User: I have a 74-residue minibinder design against an AP2/ERF domain-containing protein from Nanoarchaeota archaeon. The two sequences are these.
Target: MAKNGLKCWRKNYDMESSISYSTSDREIQINKTDYGNRGLFAPKRKSKWGVFKFINNKPVQIIKNKSKQQAESFAKQYMKKHDTCKI
Starting binder: HVELLELFSFIVEAARRVTERRGRVESEAELREVAREVLEMVKREFPEVPASREFREFVFGQALRALRERRRRQ

Structure prediction before any mutation:
Amino acid sequence: MAKNGLKCWRKNYDMESSISYSTSDREIQINKTDYGNRGLFAPKRKSKWGVFKFINNKPVQIIKNKSKQQAESFAKQYMKKHDTCKI
Amino acid sequence: HVELLELFSFIVEAARRVTERRGRVESEAELREVAREVLEMVKREFPEVPASREFREFVFGQALRALRERRRRQ
Repeated sequence: MAKNGLKCWRKNYDMESSISYSTSDREIQINKTDYGNRGLFAPKRKSKWGVFKFINNKPVQIIKNKSKQQAESFAKQYMKKHDTCKI
Repeated sequence: HVELLELFSFIVEAARRVTERRGRVESEAELREVAREVLEMVKREFPEVPASREFREFVFGQALRALRERRRRQ
């Protein structure tokens, strides 16, 4: 987490389909968003990921339909842009 | 498709494991309050609850967030 020079962001968890970072007053999540039980005949698809922020405790997806690498890259940029430590 | 009672029980257990791992003892009532909050969000945002590991991890993440938000307010 801190290897990118972030001061105020901490990784909360890193699961196969969900990764979370937060400061004292902000959180983002990097989530795999293909939640569905697709039928046996549904086309195979590459994993779709998004980045979620929270407004009034509601998840809001700010980037969607990305690879995991793209979603993680966006999340890192977002965290650098909002790297403030509110005590 | 997941039964809401199964999801509720999963959330309570997830919250209990996290609090126990951190050396805190939360009342059963508080754990149920966290689970109810998460379940209400799930019902609001997902008219039909997905039956996948990805969704279970999303829900677990929401339980962890709910616990963090409650601690912040204390």
How does the starting design sit on the target, and what kind of evidence is there?

Expert: Everything here, structures and outcomes alike, comes from model predictions, and none of it is an experimental finding. AP2/ERF domains are best known as DNA-binding domains in plant transcription factors. The binder is a bundle of three helices, and in the starting model helix 3 does most of the work. At its beginning, binder R53 forms a salt bridge with target E16, and binder E54 forms one with target K32. Binder F55 and F58 pack on target Y35, joined by F46 and P50 from the loop before the helix. Further along, binder F60 packs on target M15, L64 on target Y13, and Q62 hydrogen-bonds to target Q29. Near the end, binder R65 and R68 both pair with target E27. The target surface is therefore mixed: aromatic rings, polar side chains and a few charges. Helix 1 makes no steady contact in this model.

User: Start with F8L, in helix 1. It trades an aromatic ring for a smaller, still greasy side chain. What does it do?

Expert: The F8L variant is less likely to bind, by the model. In the baseline, F8 has no steady contact with the target, and with leucine there the model no longer settles on a docking it trusts. The contacts don't explain the drop, since none is visibly lost at this position. The starting design remains the baseline.

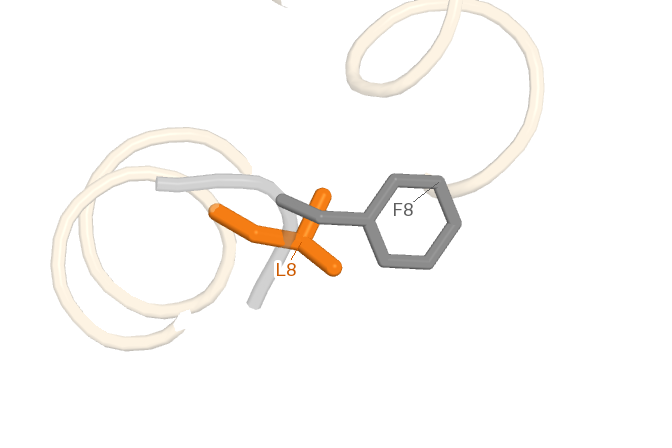
Close-up of F8L, with the old side chain in gray and the new one in orange; target residues would be blue, but none is close enough to be drawn. Each close-up shows one of several predicted models, with close polar atoms joined by dashes; the text follows the consensus of the predictions, so the two can differ.

User: What about R72E, near the end of helix 3? That turns a positive charge into a negative one.

Expert: R72E is predicted to destabilize the complex. Baseline R72 only grazes target S24, so little direct contact is at stake, yet the glutamate variant leaves the model without a trustworthy pose. A likely reason is charge: target D25 is close by, and a second acidic group would tend to repel it. The baseline is unchanged.

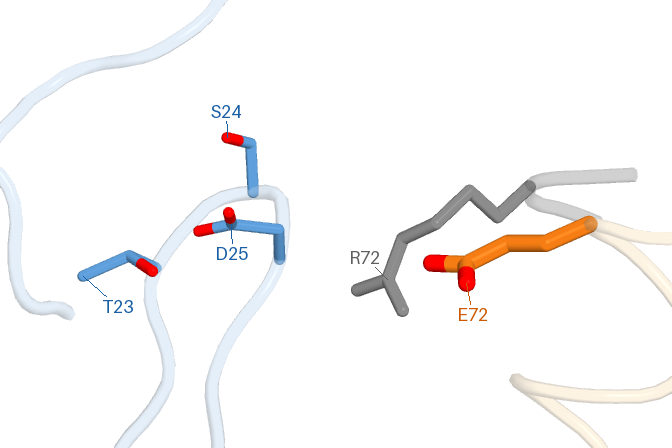
Close-up of R72E, with target T23, S24 and D25 drawn.

User: And the opposite reversal a little earlier in the same helix, E69R?

Expert: This variant, too, is less likely to bind, by the model. E69 has only a light touch on target N57, and once arginine replaces it the predicted docking becomes unreliable. The swap joins R68 to R70 through R73 in an unbroken run of arginines, and crowding of like charge is a plausible cause, though the contacts can't confirm it. E69 stays in the baseline.

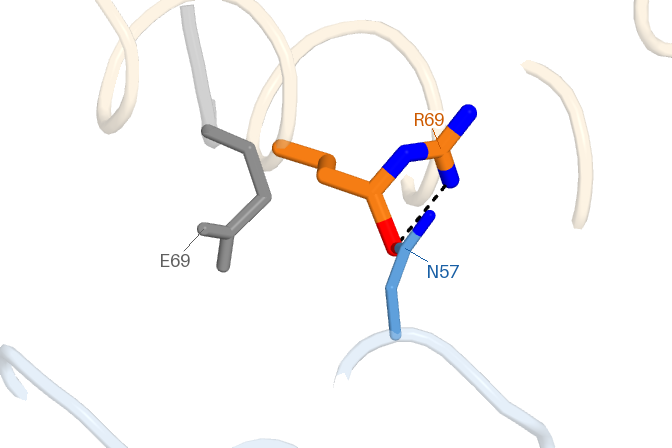
Close-up of E69R, with target N57 drawn.

User: Now a pair, L4F + L64F. One swap is in helix 1 and the other in helix 3, and both turn leucine into phenylalanine.

Expert: The pair is more likely to bind, by the model, and becomes the new baseline. L64 packs on target Y13, while F64 packs on both N12 and Y13 of the target. Around it, binder F60 also comes to rest on target Y13, the backbone of binder G61 hydrogen-bonds to target Q29, and the R68 side chain reaches the backbone of target T23 while giving up its packing on N12. Position 4 has no steady target contact before or after. The larger, flat ring at 64 may suit tyrosine Y13 better, but the swaps come together, so neither can be credited alone.

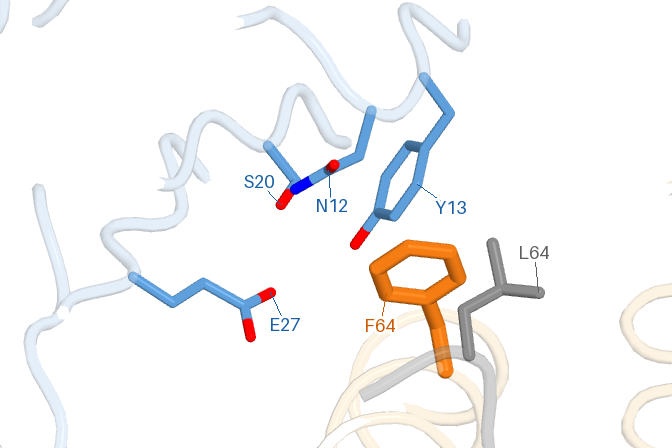
Close-up of L64F, with target N12, Y13, S20 and E27 drawn.

User: On that baseline, try E28L in helix 2, a charged residue replaced by a greasy one.

Expert: E28L is predicted to destabilize the complex. Neither the glutamate nor the leucine has a steady contact with the target, so the interface offers no explanation. The baseline keeps E28.

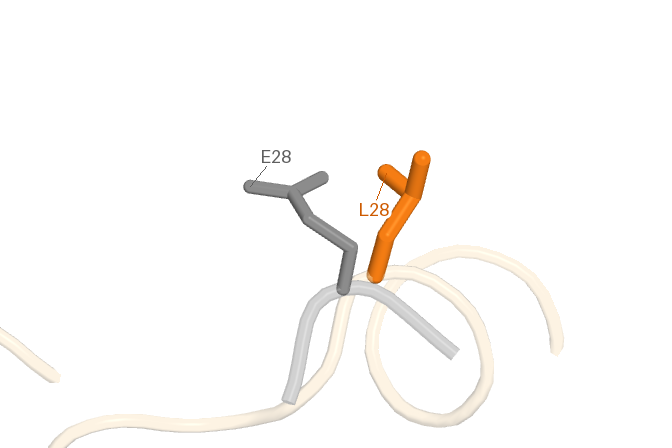
Close-up of E28L, with no target residue close enough to be drawn.

User: F55R is next, at the start of helix 3. It puts a long, charged side chain where an aromatic one packs on target Y35.

Expert: The F55R variant is far more likely to bind, by the model, and it joins L4F and L64F in the baseline. Locally it looks like a loss, because R55 only grazes target Y35, and binder F46 and P50 let go of that tyrosine as well. But the whole pose shifts. Helix 1 now takes part, with binder F4 packing on target N31, T33 and Y35. Those new contacts plausibly outweigh the lost ones, although the contacts don't show why this swap moves the binder.

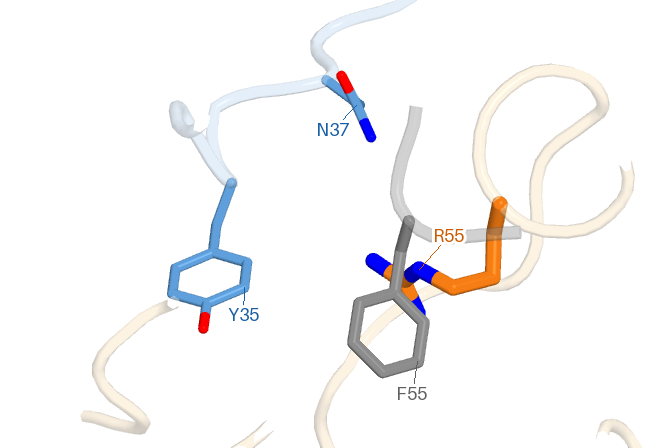
Close-up of F55R, with target Y35 and N37 drawn.

User: With the binder in this new position, what does V49I do? It adds a little greasy bulk in the loop before helix 3.

Expert: V49I makes no real difference to predicted binding. I49 packs on target Y35, which V49 only brushes, but binder E57 loses its packing on target E16 and its hydrogen bonds to target S17. The gain and the loss may simply offset each other. V49 stays.

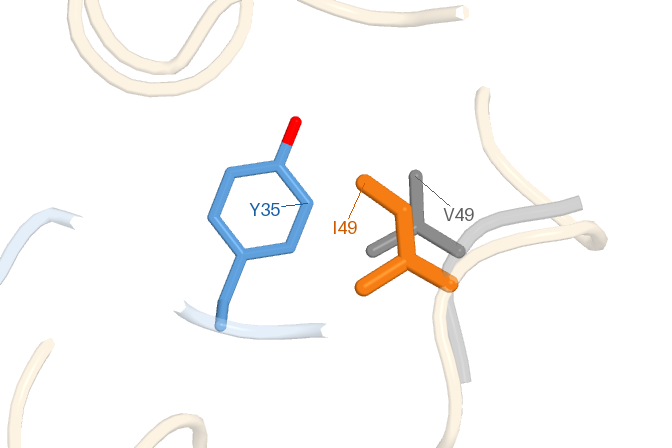
Close-up of V49I, with target Y35 drawn.

User: Consider F58Q + F64Y, both in helix 3. One swap removes an aromatic ring, and the other adds a hydroxyl to one.

Expert: The model rates this variant level with the baseline, which stays as it is. Baseline F58 packs on target S18 and N31, and Q58 has no steady contact at all. Y64, on the other hand, still packs on target Y13 and also on N12, as expected if the aromatic ring is what matters there. Elsewhere, binder F4 loses target N31 and V12 loses target F54, while R68 regains the backbone of T23. As a pair, the two swaps are tolerated.

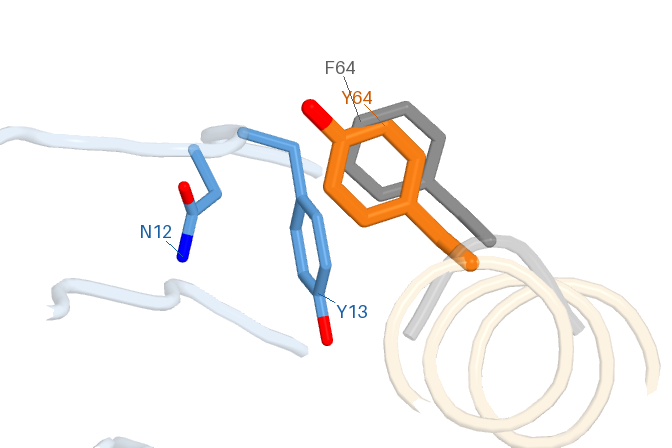
Close-up of F64Y, with target N12 and Y13 drawn.

User: What if position 58 becomes serine and the glutamine at 62 becomes aromatic, as F58S + Q62F?

Expert: That variant is far less likely to bind, by the model. S58 gives up the packing on target S18 and N31 for a hydrogen bond to target Y35. Q62 hydrogen-bonds to target Y13 and Q29 in the baseline, whereas F62 merely brushes Q29 and N31. A phenylalanine side chain can't replace those hydrogen bonds, which may be much of the cost. The pair doesn't separate the two swaps, but F58Q, which also empties position 58, is tolerated alongside F64Y. The baseline keeps F58 and Q62.

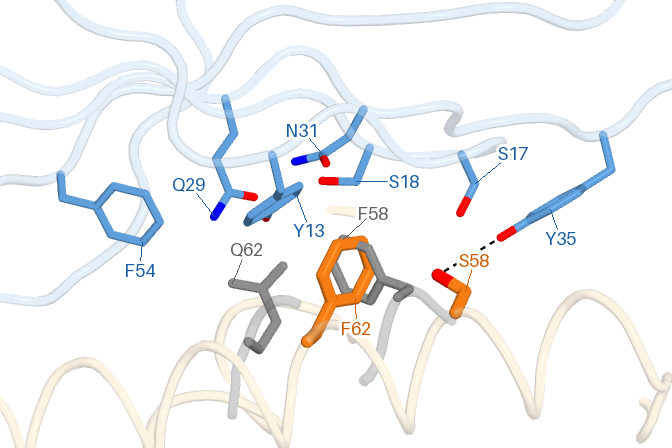
Close-up of F58S and Q62F, with target residues including Y13, S18, Q29, N31 and Y35 drawn.

User: R68K, late in helix 3, keeps the positive charge but changes its shape. Does the model care?

Expert: Hardly: predicted binding is about the same. R68 packs on target N12, hydrogen-bonds to target S22 and forms a salt bridge with target E27. K68 keeps only the hydrogen bond to S22. The retained positive charge near E27 may help to make the swap tolerable. The baseline holds.

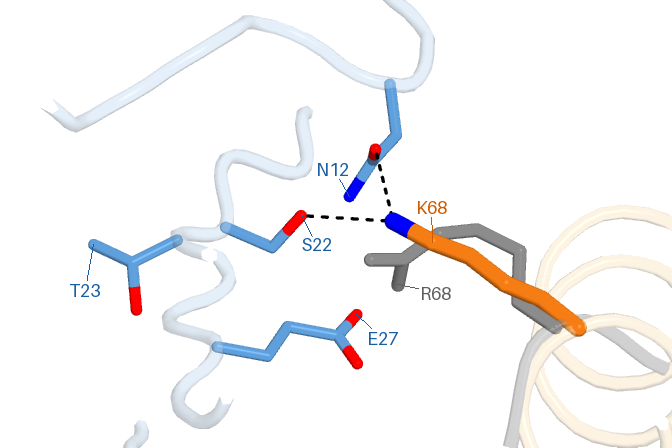
Close-up of R68K, with target N12, S22, T23 and E27 drawn.

User: Back to position 64, now with F64I, which is greasy but not aromatic.

Expert: F64I neither stabilizes nor destabilizes the complex to any clear degree, by prediction. I64 still packs on target Y13, and the only other change is that binder F58 lets go of target S18. Greasy bulk of either kind seems able to cover Y13. F64 remains in the baseline.

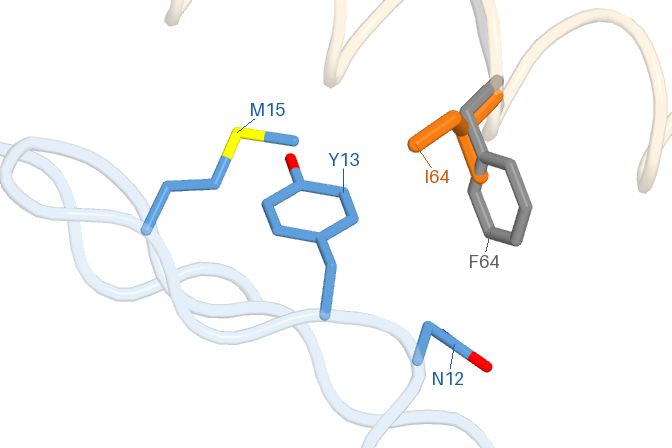
Close-up of F64I, with target N12, Y13 and M15 drawn.

User: How about L7F + F8M, neighbors in helix 1? The ring in effect moves from position 8 to position 7.

Expert: The model sees no meaningful change. F7 packs on target Y35 just as L7 does, and M8 packs on target F52, F54 and P59 just as F8 does in this pose. Methionine is long and greasy enough, it seems, to cover the same patch. The small rearrangements elsewhere don't add up to a preference, and the baseline stands.

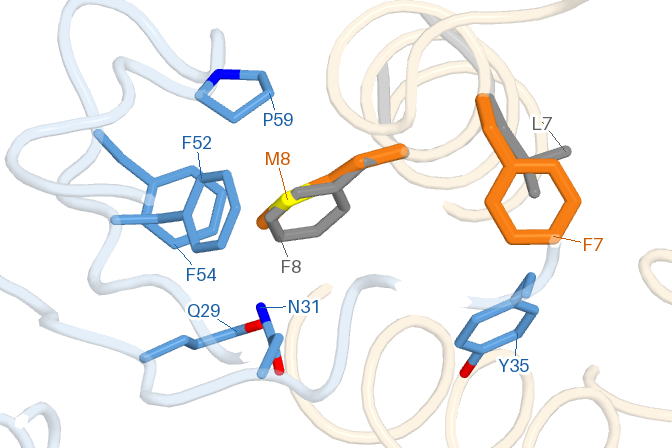
Close-up of L7F and F8M, with target residues including Y35, F52, F54 and P59 drawn.

User: V2L sits just ahead of helix 1. What does a slightly larger greasy side chain do there?

Expert: Predicted binding stays level. Position 2 meets the target through its backbone, which hydrogen-bonds to target Y35, and that bond is present with either side chain. This probably explains the indifference. V2 is kept.

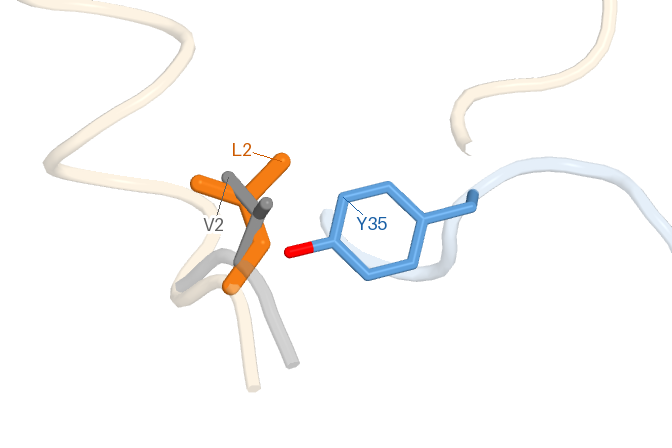
Close-up of V2L, with target Y35 drawn.

User: R65V replaces a charged residue in the middle of the helix 3 contacts with a small greasy one. What happens?

Expert: Surprisingly little: the variant is on a par with the baseline, by the model. R65 packs on target E27 and F54, forms a salt bridge with E27 and hydrogen-bonds to target N57. V65 loses both polar links but packs on target N12, Y13 and E27. That new packing may compensate for the lost salt bridge. The baseline keeps R65.

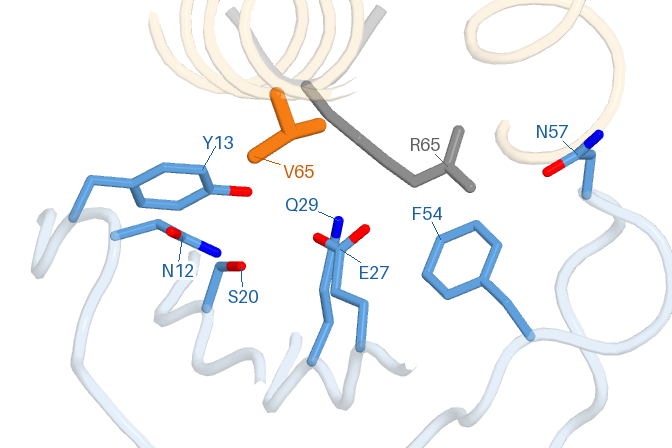
Close-up of R65V, with target residues including N12, Y13, E27, F54 and N57 drawn.

User: And E54Y + R72N, at the two ends of helix 3? Both swaps remove a charge.

Expert: This variant is also predicted to bind about as well as the baseline. E54 has a salt bridge with target K32 but also sits close to target E16, a like charge. Y54 drops both and only skims target Y35. Binder R53 loses its salt bridge with E16 too. Removing the E54–E16 repulsion may repay part of the loss. N72 still touches target S24 lightly, so a neutral residue there, at least in this pair, causes no visible harm. Neither swap is carried forward.

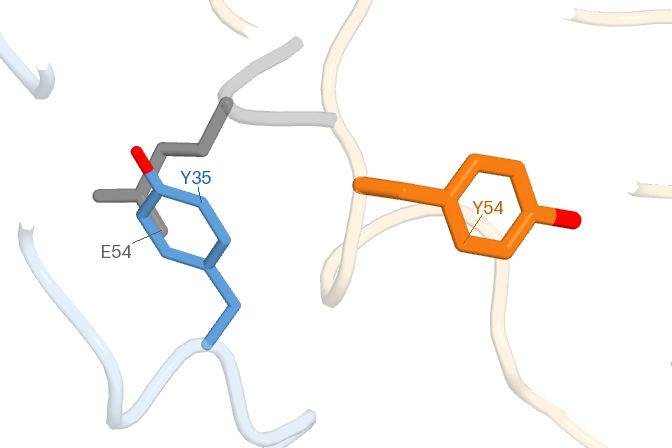
Close-up of E54Y, with the old binder laid onto the new pose and target Y35 drawn.

User: Take Q62N, which shortens the side chain but keeps its amide.

Expert: Q62N leaves predicted binding essentially unchanged. N62 keeps the hydrogen bond to target Q29 and loses the one to target Y13. Binder E57 also gives up its contacts with target E16 and S17. Keeping a polar amide at this position may be what preserves the fit. The baseline still has Q62.

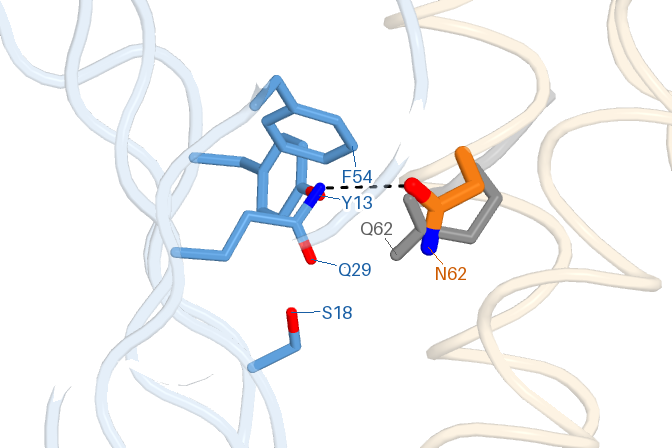
Close-up of Q62N, with target Y13, S18, Q29 and F54 drawn.

User: Then Q62M + R68K, where the amide gives way to a greasy chain of similar length and lysine returns at 68?

Expert: The pair is predicted to destabilize the complex badly. M62 finds plenty to pack on, namely target F52, F54 and P59, but the hydrogen bonds to target Y13 and Q29 are gone and the pose shifts. Binder F4 leaves target N31, T33 and Y35, while binder M41 and F46 move onto the P59 area. R68K alone is tolerated on this same baseline, so suspicion falls on Q62M, probably because methionine lacks the amide's hydrogen bonds. The baseline is unchanged.

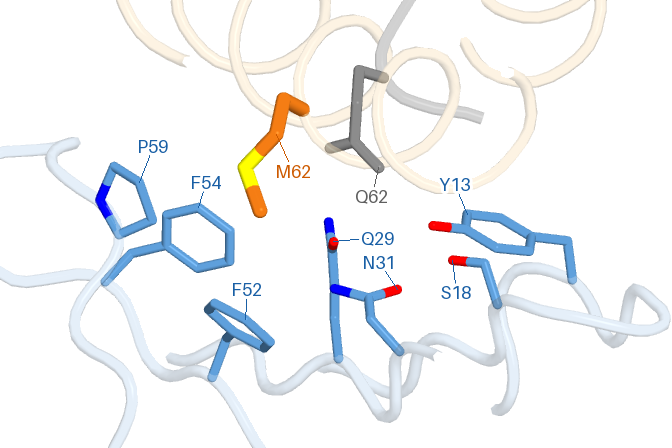
Close-up of Q62M, with target residues including Y13, Q29, F52, F54 and P59 drawn.

User: F4I + G61I puts isoleucine at both positions, one in helix 1 and one in helix 3. How does it fare?

Expert: It is less likely to bind, by the model. F4 packs on target N31, T33, Y35 and F52, and its backbone hydrogen-bonds to Y35. I4 keeps only the packing on T33. I61 does gain packing on target Y13 and M15, but binder Q62 and F64 both lose their contacts with Y13. The smaller, non-aromatic side chain at 4 may cover too little of the surface, though the pair leaves the blame shared. F4 and G61 stay.

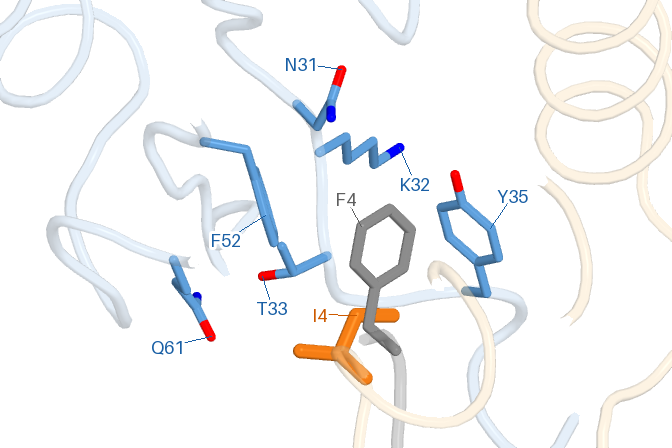
Close-up of F4I, with target residues including N31, T33, Y35 and F52 drawn.

User: And F8V + S52T, a trimmed side chain in helix 1 with a small polar change in the loop?

Expert: By the model, this variant is far less likely to bind. F8 packs on target F52, F54 and P59, and V8 reaches only P59. Binder V12 loses P59 as well. T52 does no more than brush target Y35. Valine is probably too small to fill the space that phenylalanine fills, but S52T comes with it, so the cause isn't isolated. The baseline remains L4F + L64F + F55R.

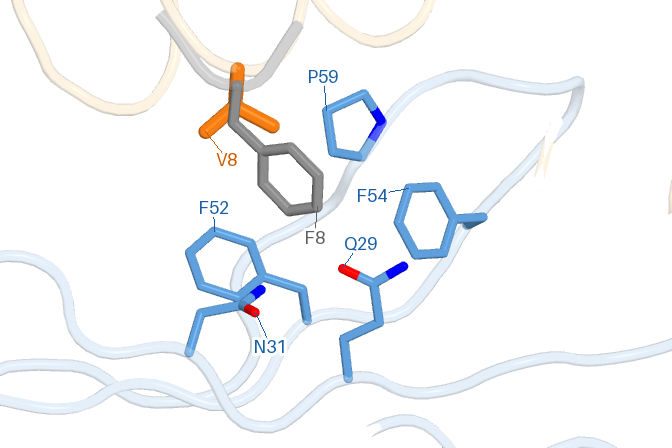
Close-up of F8V, with target residues including F52, F54 and P59 drawn.

User: So which design comes out best overall, and what does it look like?

Expert: The best is the starting design with L4F, L64F and F55R, and it is predicted to bind far better than the start.
Best design: HVEFLELFSFIVEAARRVTERRGRVESEAELREVAREVLEMVKREFPEVPASRERREFVFGQAFRALRERRRRQ

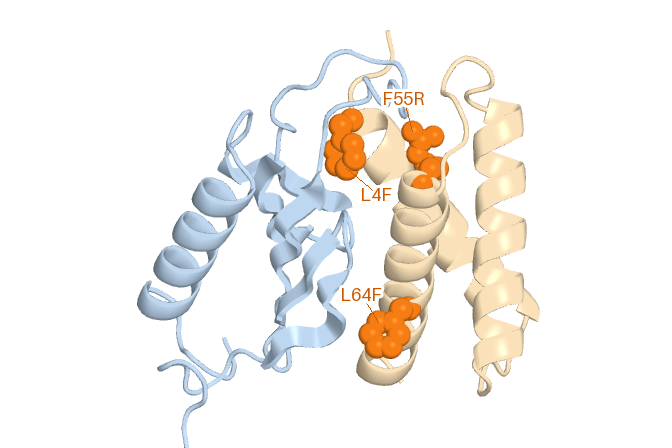
The whole final complex, with the target in pale blue, the binder in pale orange and the side chains that differ from the start as orange spheres.

User: What does this target want from a binder, then?

Expert: The predictions favor a two-helix grip. From helix 1, large greasy side chains cover the target's Y35, F52, F54 and P59. Phenylalanine serves at position 4, and isoleucine there, paired with G61I, does worse. Position 8 wants length and bulk: phenylalanine or methionine holds up, while valine, paired with S52T, does badly. Leucine at 8 also does worse, but in the earlier pose, where the position has no steady contact.

From helix 3, position 62 needs a polar amide facing target Y13 and Q29. Glutamine and asparagine both hold, while phenylalanine and methionine, each tested in a pair, go with large losses. Greasy packing there is no substitute for hydrogen bonding. Position 64 needs greasy bulk over Y13, and phenylalanine, isoleucine and, in a pair, tyrosine perform alike. Arginine at 55 brings the largest gain, along with the shift that puts helix 1 to work.

The charged contacts are more forgiving. R65 and R68 pair with target E27, yet valine at 65 and lysine at 68 are tolerated, as is losing E54's salt bridge with K32 when E54Y comes with R72N. What the predictions advise against is acid at 72, near target D25, and arginine at 69. Leucine at 28 also does worse, for reasons the contacts don't show.